# Tuning a minibinder against TrbC

The target is TrbC, a type-F conjugative transfer system pilin assembly protein from Gammaproteobacteria.

Target sequence: MTRLCLLFLLVAQLSWVQVSWAQEPYPLSDEDKKIVEMSRSILQSAVDGSSEFIEPFAPVEQPVSLKHSDEWLIFASSSLGDSSLKQLFKEASATSAIVLFRGIPEGKTLGAAIRDWHTLMTGLDPVPQVRIDPKAFVHWRVTSVPAIFRIDDDKVTASALGVYSKDWLQRQIETGNTGSLGQRGPIHSILEPDLMQVAMQ

Starting 80-residue minibinder: SDFRVEVRLNDGAYLEVFLDDEDDEIWFELKREDDDDDDDVDYRLSNDGSFEFRYKDDDGEEYRLIIYRDDDGLRLEIER

Structure prediction before any mutation:
């Protein structure tokens, strides 16, 4: 009975308000839930005297990271041994995490190290990204491996030692566990010399 | 056939090293983090040559990067 009147009112509002859509085509109960949630948010903002009345969701609505500041990093070393490295590369491949080494294993050429890593990636598709980045080890204060980091906007959202599971760390973040989560598995020393320190006199 | 390793140097310079599975060859480029593809330098090391360039970090320290091939494969040396 009143449903034709609701459609008529919505058409009249569209003539005056440019908002094309969204708030009107579906049953009021679904929209009512969204409106109630928004109203609760507005009430809390008014209590706090804040202007995030538009805020709670606008800045997140387009979090397109154009600078690739949002990364999963797995810090590794040959100290893990071939079996653990194969598994670590498999995890990185499956999750698009970047594997970081501090340098080249002592006694190896760059070419030999690259070939040895590639051999440990046999059958992986895609092949994981590998980076030799001694400054990342210093910057993030990584002194033992394996370590997994989630970086957002050049800041650590969460990190853990002795593990390299992205799914595990992501679940920690989703449950509100952030920052340094400490040692969660066996750790090893970093065997590769700092590539830039070897050059220093 | 498209394995890539980034070798991060100081202050936004990096060496991108490619392993070509089909030819069993290693290629490299010297790049910077600045988005400037026109400044990329592709280099393929000759059999008896070396590649040398100078690099200065944010602290003003100058380094020589020397890339050459020997009997054990591709070598990278960094000297002050």
């Amino acid at each position: 009975m009143t449903r034709l009147c609701l459609l008529f009112l919505l058409v009249a509002q569209l003539s005056w308000v440019q908002v094309s859509w969204a708030q009107e085509p579906y049953p009021l109960s679904d929209e009512d839930k969204k409106i109630v949630e928004m109203s609760r948010s507005i009430l809390q903002s008014a209590v706090d005297g804040s202007s995030e009345f538009i805020e709670p969701f606008a800045p997140v609505e387009q979090p397109v990271s154009l600078k690739h500041s949002d990364e999963w990093l797995i810090f590794a070393s040959s100290s893990l041994g071939d079996s653990s490295l194969k598994q670590l590369f498999k995890e990185a491949s499956a999750t698009s995490a970047i594997v970081l080494f501090r340098g080249i294993p002592e006694g190896k050429t760059l070419g030999a190290a690259i070939r040895d890593w590639h051999t440990l990636m046999t059958g992986l598709d895609p092949v994981p990204q590998v980076r030799i980045d001694p400054k990342a080890f210093v910057h993030w204060r990584v002194t033992s491996v394996p370590a997994i980091f989630r970086i957002d906007d050049d800041k650590v959202t969460a990190s853990a030692l002795g593990v390299y599971s992205k799914d595990w760390l992501q679940r920690q973040i989703e449950t509100g566990n952030t920052g340094s989560l400490g040692q969660r598995g066996p750790i090893h020393s970093i065997l590769e010399p700092d590539l830039m320190q070897v050059a220093m006199q | 056939s498209d394995f890539r390793v980034e070798v991060r140097l100081n202050d936004g310079a990096y060496l991108e090293v490619f392993l070509d599975d089909e030819d069993d060859e290693i290629w490299f480029e010297l790049k910077r983090e600045d988005d400037d593809d026109d400044d990329d330098v592709d280099y393929r090391l000759s059999n008896d040559g070396s590649f040398e360039f100078r690099y200065k970090d944010d602290d003003g320290e100058e380094y020589r990067l020397i890339i050459y091939r020997d009997d054990d494969g591709l070598r990278l040396e960094i000297e002050r």

Every structure and binding effect here is a computer prediction, not a measurement.

## Strand 1 and the surrounding sheet

Introducing Phe3Leu, Ile26Phe and Glu77Lys into the binder increases its predicted affinity. On strand 1, Leu3 keeps the old ring's contacts with target Ile114, His118 and Met121 but covers less surface. On strand 3, Phe26 still rests against target Gly111 and Arg115 and now reaches Ile114, while Lys77 grazes target Ala199. An aromatic ring may fit this helix better from position 26, but the binder also docks differently, and no mutation can take sole credit. All three are kept.

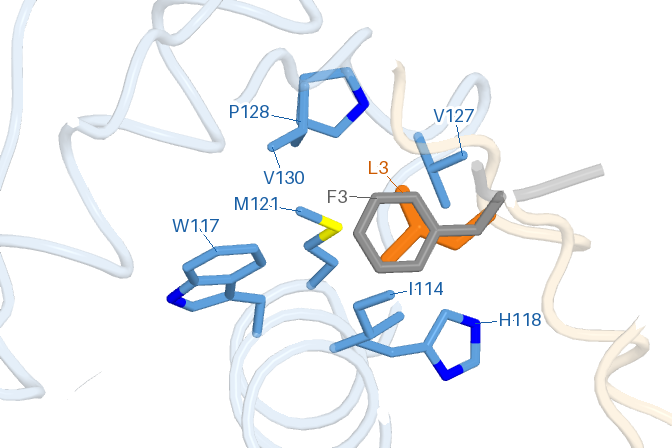
Phe3Leu, with the old side chain in gray, the new in orange, and target residues including Ile114, His118 and Met121 in blue. These views use one predicted model apiece and draw its polar contacts as dashes; the text follows the consensus of the predictions, so the two can differ.

Should Leu9Phe, Gly12Met and Gly73Asn be adopted, the target is expected to be held about equally tightly. In a new pose, Phe9 and Asn73 firm up glancing contacts with target Met196 and Thr109, respectively, while Met12 finds no lasting partner. The extra contact brings no net gain, and the best design so far stands.

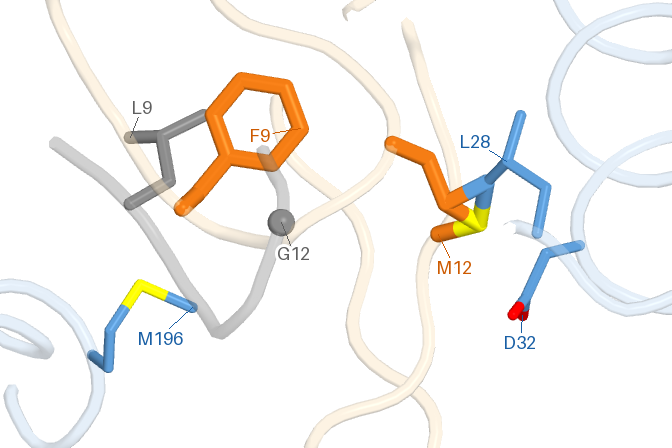
Gly12Met and Leu9Phe with target Leu28, Asp32 and Met196, the old binder overlaid on the new pose.

With Arg8Met and Asp39Leu in place, the complex is predicted to form more readily. The binder's Arg8 lies close to target Arg131, pairing two positive charges. Although the pose changes, neutral Met8 keeps the packing against target Arg131 and Asp133 and the backbone hydrogen bond to Ile132. Relief of repulsion is a plausible explanation, since loop position 39 has no steady contact before or after. Both mutations carry forward.

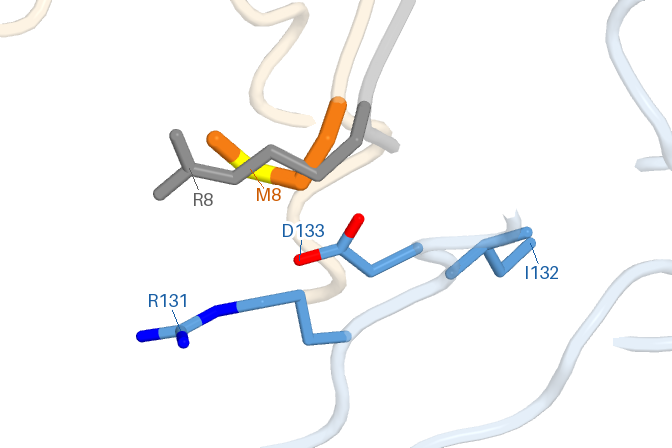
Arg8Met with target Arg131, Ile132 and Asp133, the old binder overlaid on the new pose.

With Arg54Leu, Asp57Tyr and Asp59Trp, the modelled binder appears to bind less tightly. Arg54, on strand 4, only brushes target Gln23, and none of the replacements settles against the target. The pose changes, but these contacts do not explain the loss. The mutations are dropped.

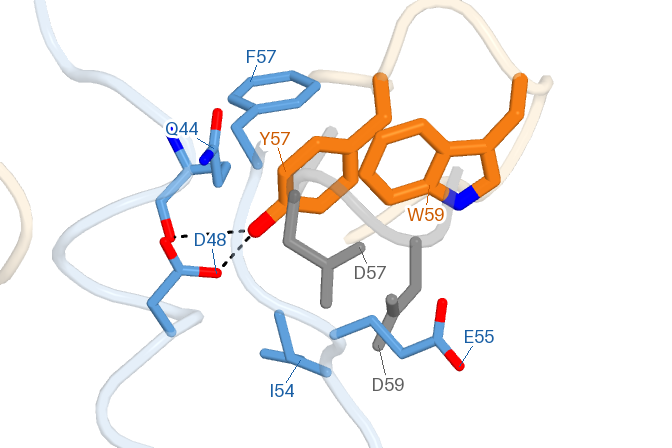
Asp57Tyr and Asp59Trp with target Gln44, Asp48, Ile54, Glu55 and Phe57, the old binder overlaid on the new pose.

## Strands 1 and 6 and the loops

Introducing Leu3Gln and Lys77Ile decreases predicted affinity, so neither is kept. Gln3 still meets target His118, Met121 and Val127 but loses Ile114, and a polar amide may suit this largely greasy patch poorly. Ile77 gives up a faint touch on target Ala199. As the binder shifts, its Ile78 gains target Leu195 but loses Met200 and a backbone hydrogen bond to Ala199, so either strand could be responsible.

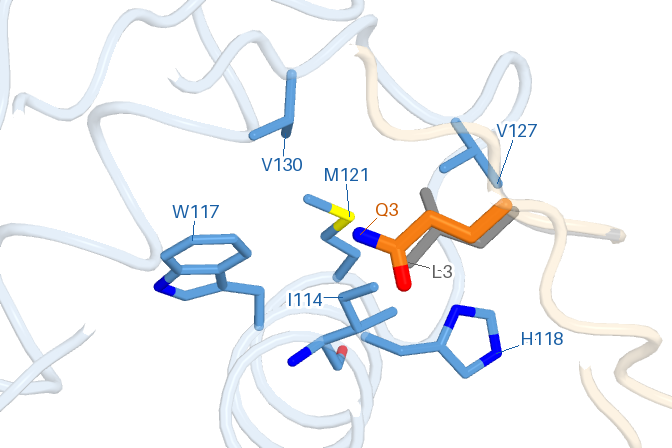
Leu3Gln with target Ile114, His118, Met121 and Val127, the old binder overlaid on the new pose.

Should Val5Leu and Ile78Val be adopted, the target is predicted to be held more weakly. The binder's Val5 nestles among target Ile114, Trp117, Val130 and Ile132. Leucine keeps these and adds Arg131, in a different pose that may reflect crowding. On strand 6, the shorter Val78 picks up target Leu195 but loses Met200 and the backbone bond to Ala199. Both original residues stay.

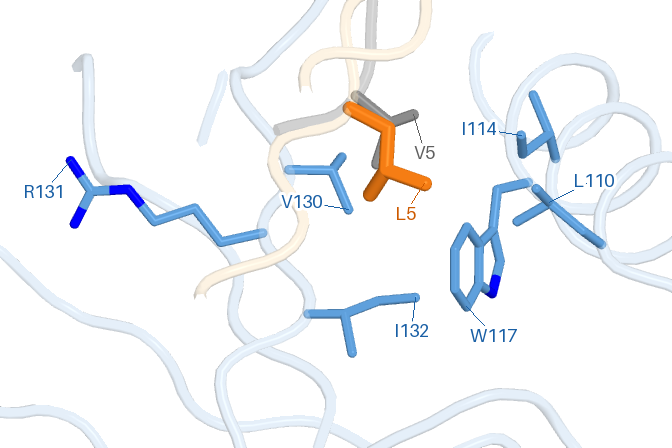
Val5Leu with target Ile114, Trp117, Val130 and Ile132, the old binder overlaid on the new pose.

After Val7Asp, Glu33Trp and Asp58Glu, the complex is predicted to form far less readily, and the set is discarded. The variant cannot be placed reliably, so only the old contacts offer clues. Val7 sits against target Ile132, whereas Glu33 merely skims target Leu66 and Lys67, and Asp58 has no regular partner. Burying a charge at position 7 is the likeliest problem.

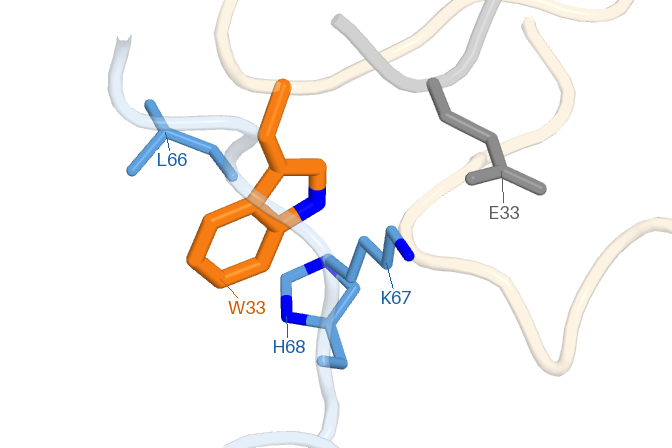
Glu33Trp with target Leu66, Lys67 and His68, the variant overlaid on the earlier pose.

With Asp72Asn and Arg75Ala, the binder is expected to bind about as tightly as before. The pose differs, yet position 72 still grazes target Thr109, and Ala75 leans on that threonine as arginine did. The long side chain therefore seems dispensable. The best design so far is unchanged.

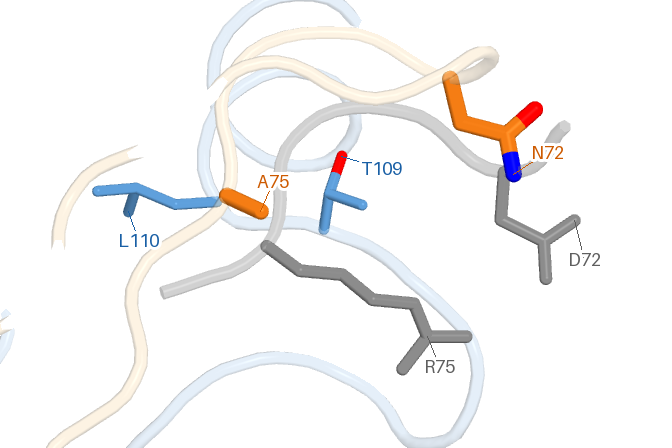
Asp72Asn and Arg75Ala with target Thr109 and Leu110.

Introducing Val7Asp and Tyr63Leu sharply decreases predicted affinity, again leaving no trustworthy docking, and both are rejected. This step removes the binder ring that contacts target Met200 as well as the valine against target Ile132. Val7Asp is never tested alone, but two large losses with different companions suggest that this site cannot accommodate a carboxylate.

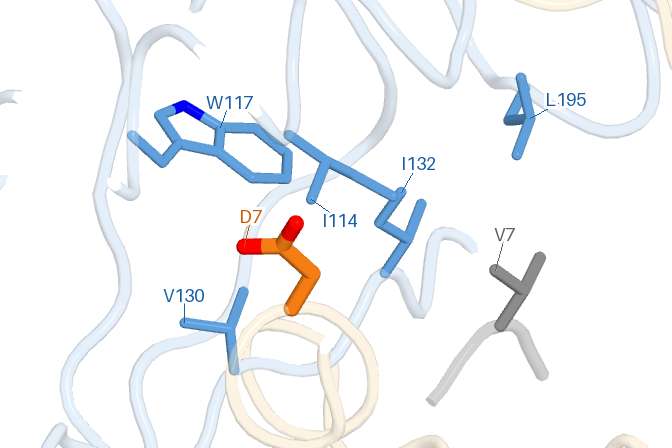
Val7Asp with target Ile114, Trp117, Val130, Ile132 and Leu195, the variant overlaid on the earlier pose.

Should Leu3Ala, Asp34Lys and Glu52Leu be adopted, the computed hold on the target weakens. Ala3 reaches only target His118, giving up Ile114, Met121 and Val127, probably because a methyl group is too short to span the patch. In the shifted pose, Lys34 brushes target Gln62 and Pro63, and Leu52 meets target Val36, without making up the difference. None is retained.

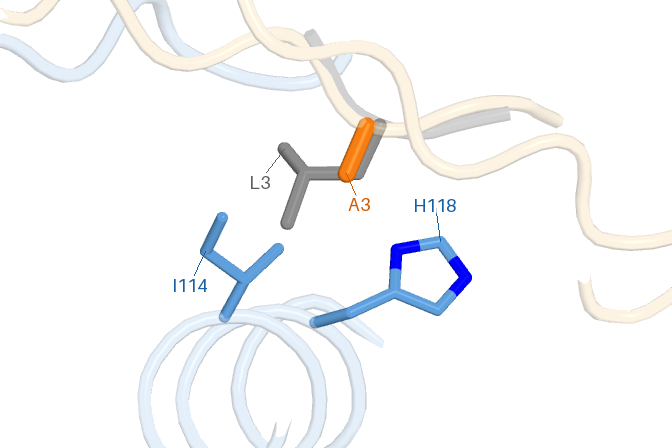
Leu3Ala with target Ile114 and His118, the old binder overlaid on the new pose.

Upon adding Val5Tyr, Arg44Gln and Gly73Glu, the complex is expected to form much less readily, and no convincing pose emerges. Binder positions 44 and 73 have no stable contacts beforehand, so suspicion falls on Tyr5. Its large ring is probably too much for the space between the target's Ile114 and Trp117 on one side and Val130 and Ile132 on the other. The variant is set aside.

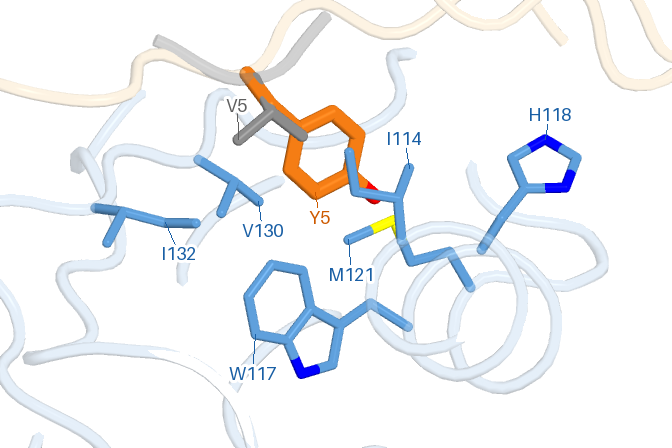
Val5Tyr with target Ile114, Trp117, Val130 and Ile132, the variant overlaid on the earlier pose.

With Asp72Thr and Ile78Trp, the modelled binder appears to bind less tightly. Ile78 lies against target Met196, Ala199 and Met200, with a backbone bond to Ala199. Trp78 instead meets target Trp21 and Glu24 in a different pose, suggesting that it fits the original site poorly. Thr72 also loses a light touch on target Thr109. Neither carries forward.

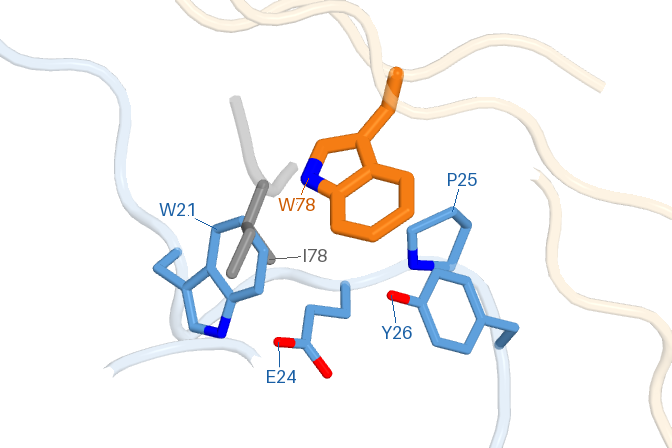
Ile78Trp with target Trp21, Glu24, Pro25 and Tyr26, the old binder overlaid on the new pose.

Introducing Val5Lys, Arg44Tyr and Asp59Leu greatly decreases predicted affinity and leaves the binding mode unresolved. Of the replaced residues, only Val5 consistently contacts the target, and lysine would bring both length and charge into its hydrophobic niche. That is the probable cause, although both severe losses involving position 5 also replace Arg44. These mutations are dropped too.

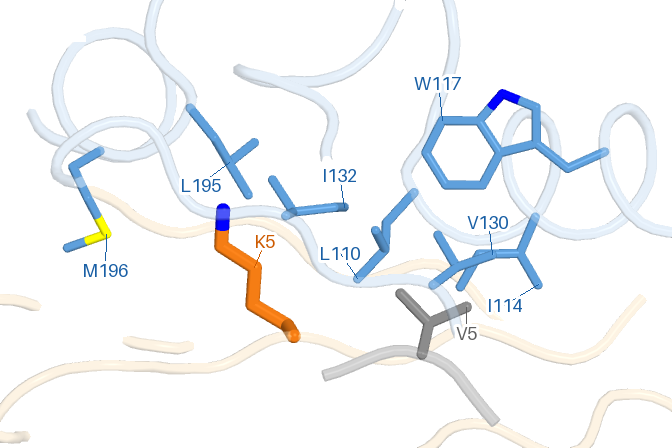
Val5Lys with target Ile114, Trp117, Val130 and Ile132, the variant overlaid on the earlier pose.

## Strand 6 and the target's helices

Should Tyr43Arg, Phe51His and Leu74Phe be adopted, the target is predicted to be held more tightly. Phe74 preserves the backbone hydrogen bonds to target Leu110 and Gly111 and extends its packing from Gly111 to Leu110. Positions 43 and 51 make no sustained contact, so the ring is the likeliest contributor, though it is not isolated.

The binder also shifts. Its Asp11 forms a salt bridge with target Lys135, replacing a hydrogen bond from Asn10, while its Asp70 and Leu76 reach target Thr109 and Leu110, respectively. Leu3 lets go of target Ile114, so that contact seems not to be essential. All three mutations are kept.

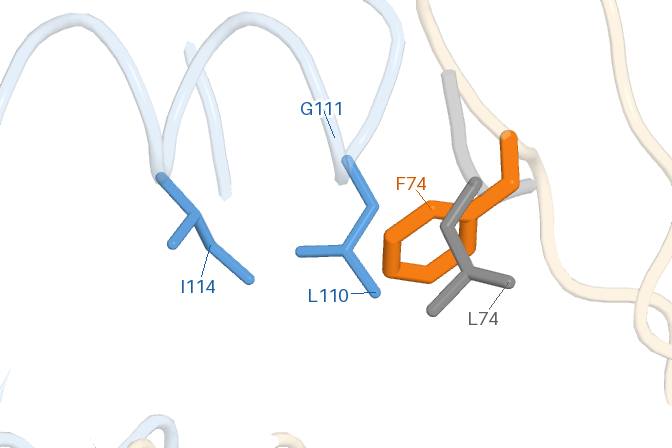
Leu74Phe with target Leu110, Gly111 and Ile114.

Upon adding Asp35Asn, Leu76Phe and Ile78Thr, the complex is predicted to form less readily. Phe76 extends from target Leu110 to Leu195 and Ala199, while the more polar Thr78 keeps its backbone bond to Ala199 but stops packing against it. Asn35 has no lasting contact. The pose shifts, breaking the salt bridge to target Lys135 and a hydrogen bond from binder Asp72 to target Arg115. These losses may outweigh the added packing, and the mutations are not kept.

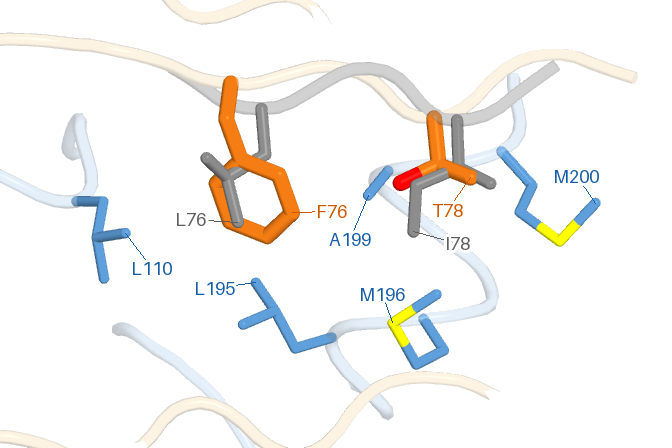
Ile78Thr and Leu76Phe with target Leu110, Leu195, Met196, Ala199 and Met200.

## The whole interface

The best design overall combines Phe3Leu, Arg8Met, Ile26Phe, Asp39Leu, Tyr43Arg, Phe51His, Leu74Phe and Glu77Lys, and is predicted to bind far better than the starting minibinder.

Final sequence: SDLRVEVMLNDGAYLEVFLDDEDDEFWFELKREDDDDDLDVDRRLSNDGSHEFRYKDDDGEEYRLIIYRDDDGFRLKIER

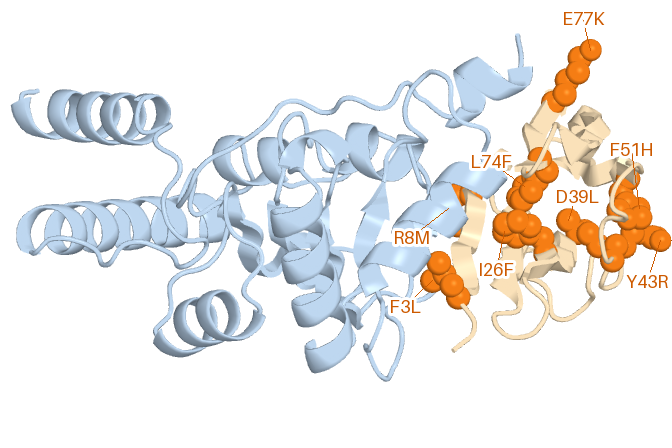
The final complex, with the target in pale blue, the binder in pale orange and side chains that differ from the start as orange spheres.

The predictions favor a binder whose first strand pairs with target Val130 and Ile132 through the backbone of positions 6 and 8. Compact hydrophobic side chains suit binder positions 5 and 7, where every variant that replaces valine fares worse. Beside target Arg131, the preferred arrangement is a salt bridge from Glu6 and a neutral residue at position 8.

Along the target helix from Leu110 to Met121, the favored binder offers leucine at position 3 and phenylalanines at 26 and 74, with Asp24 countering target Arg115. Against target Met196, Ala199 and Met200, designs with Ile78 outperform those carrying valine, threonine or tryptophan.

Because the mutations come in groups, these preferences remain inferences. They argue against charge at binder positions 5 and 7, extra bulk at 5, a tiny or polar residue at 3, and a positive charge at 8.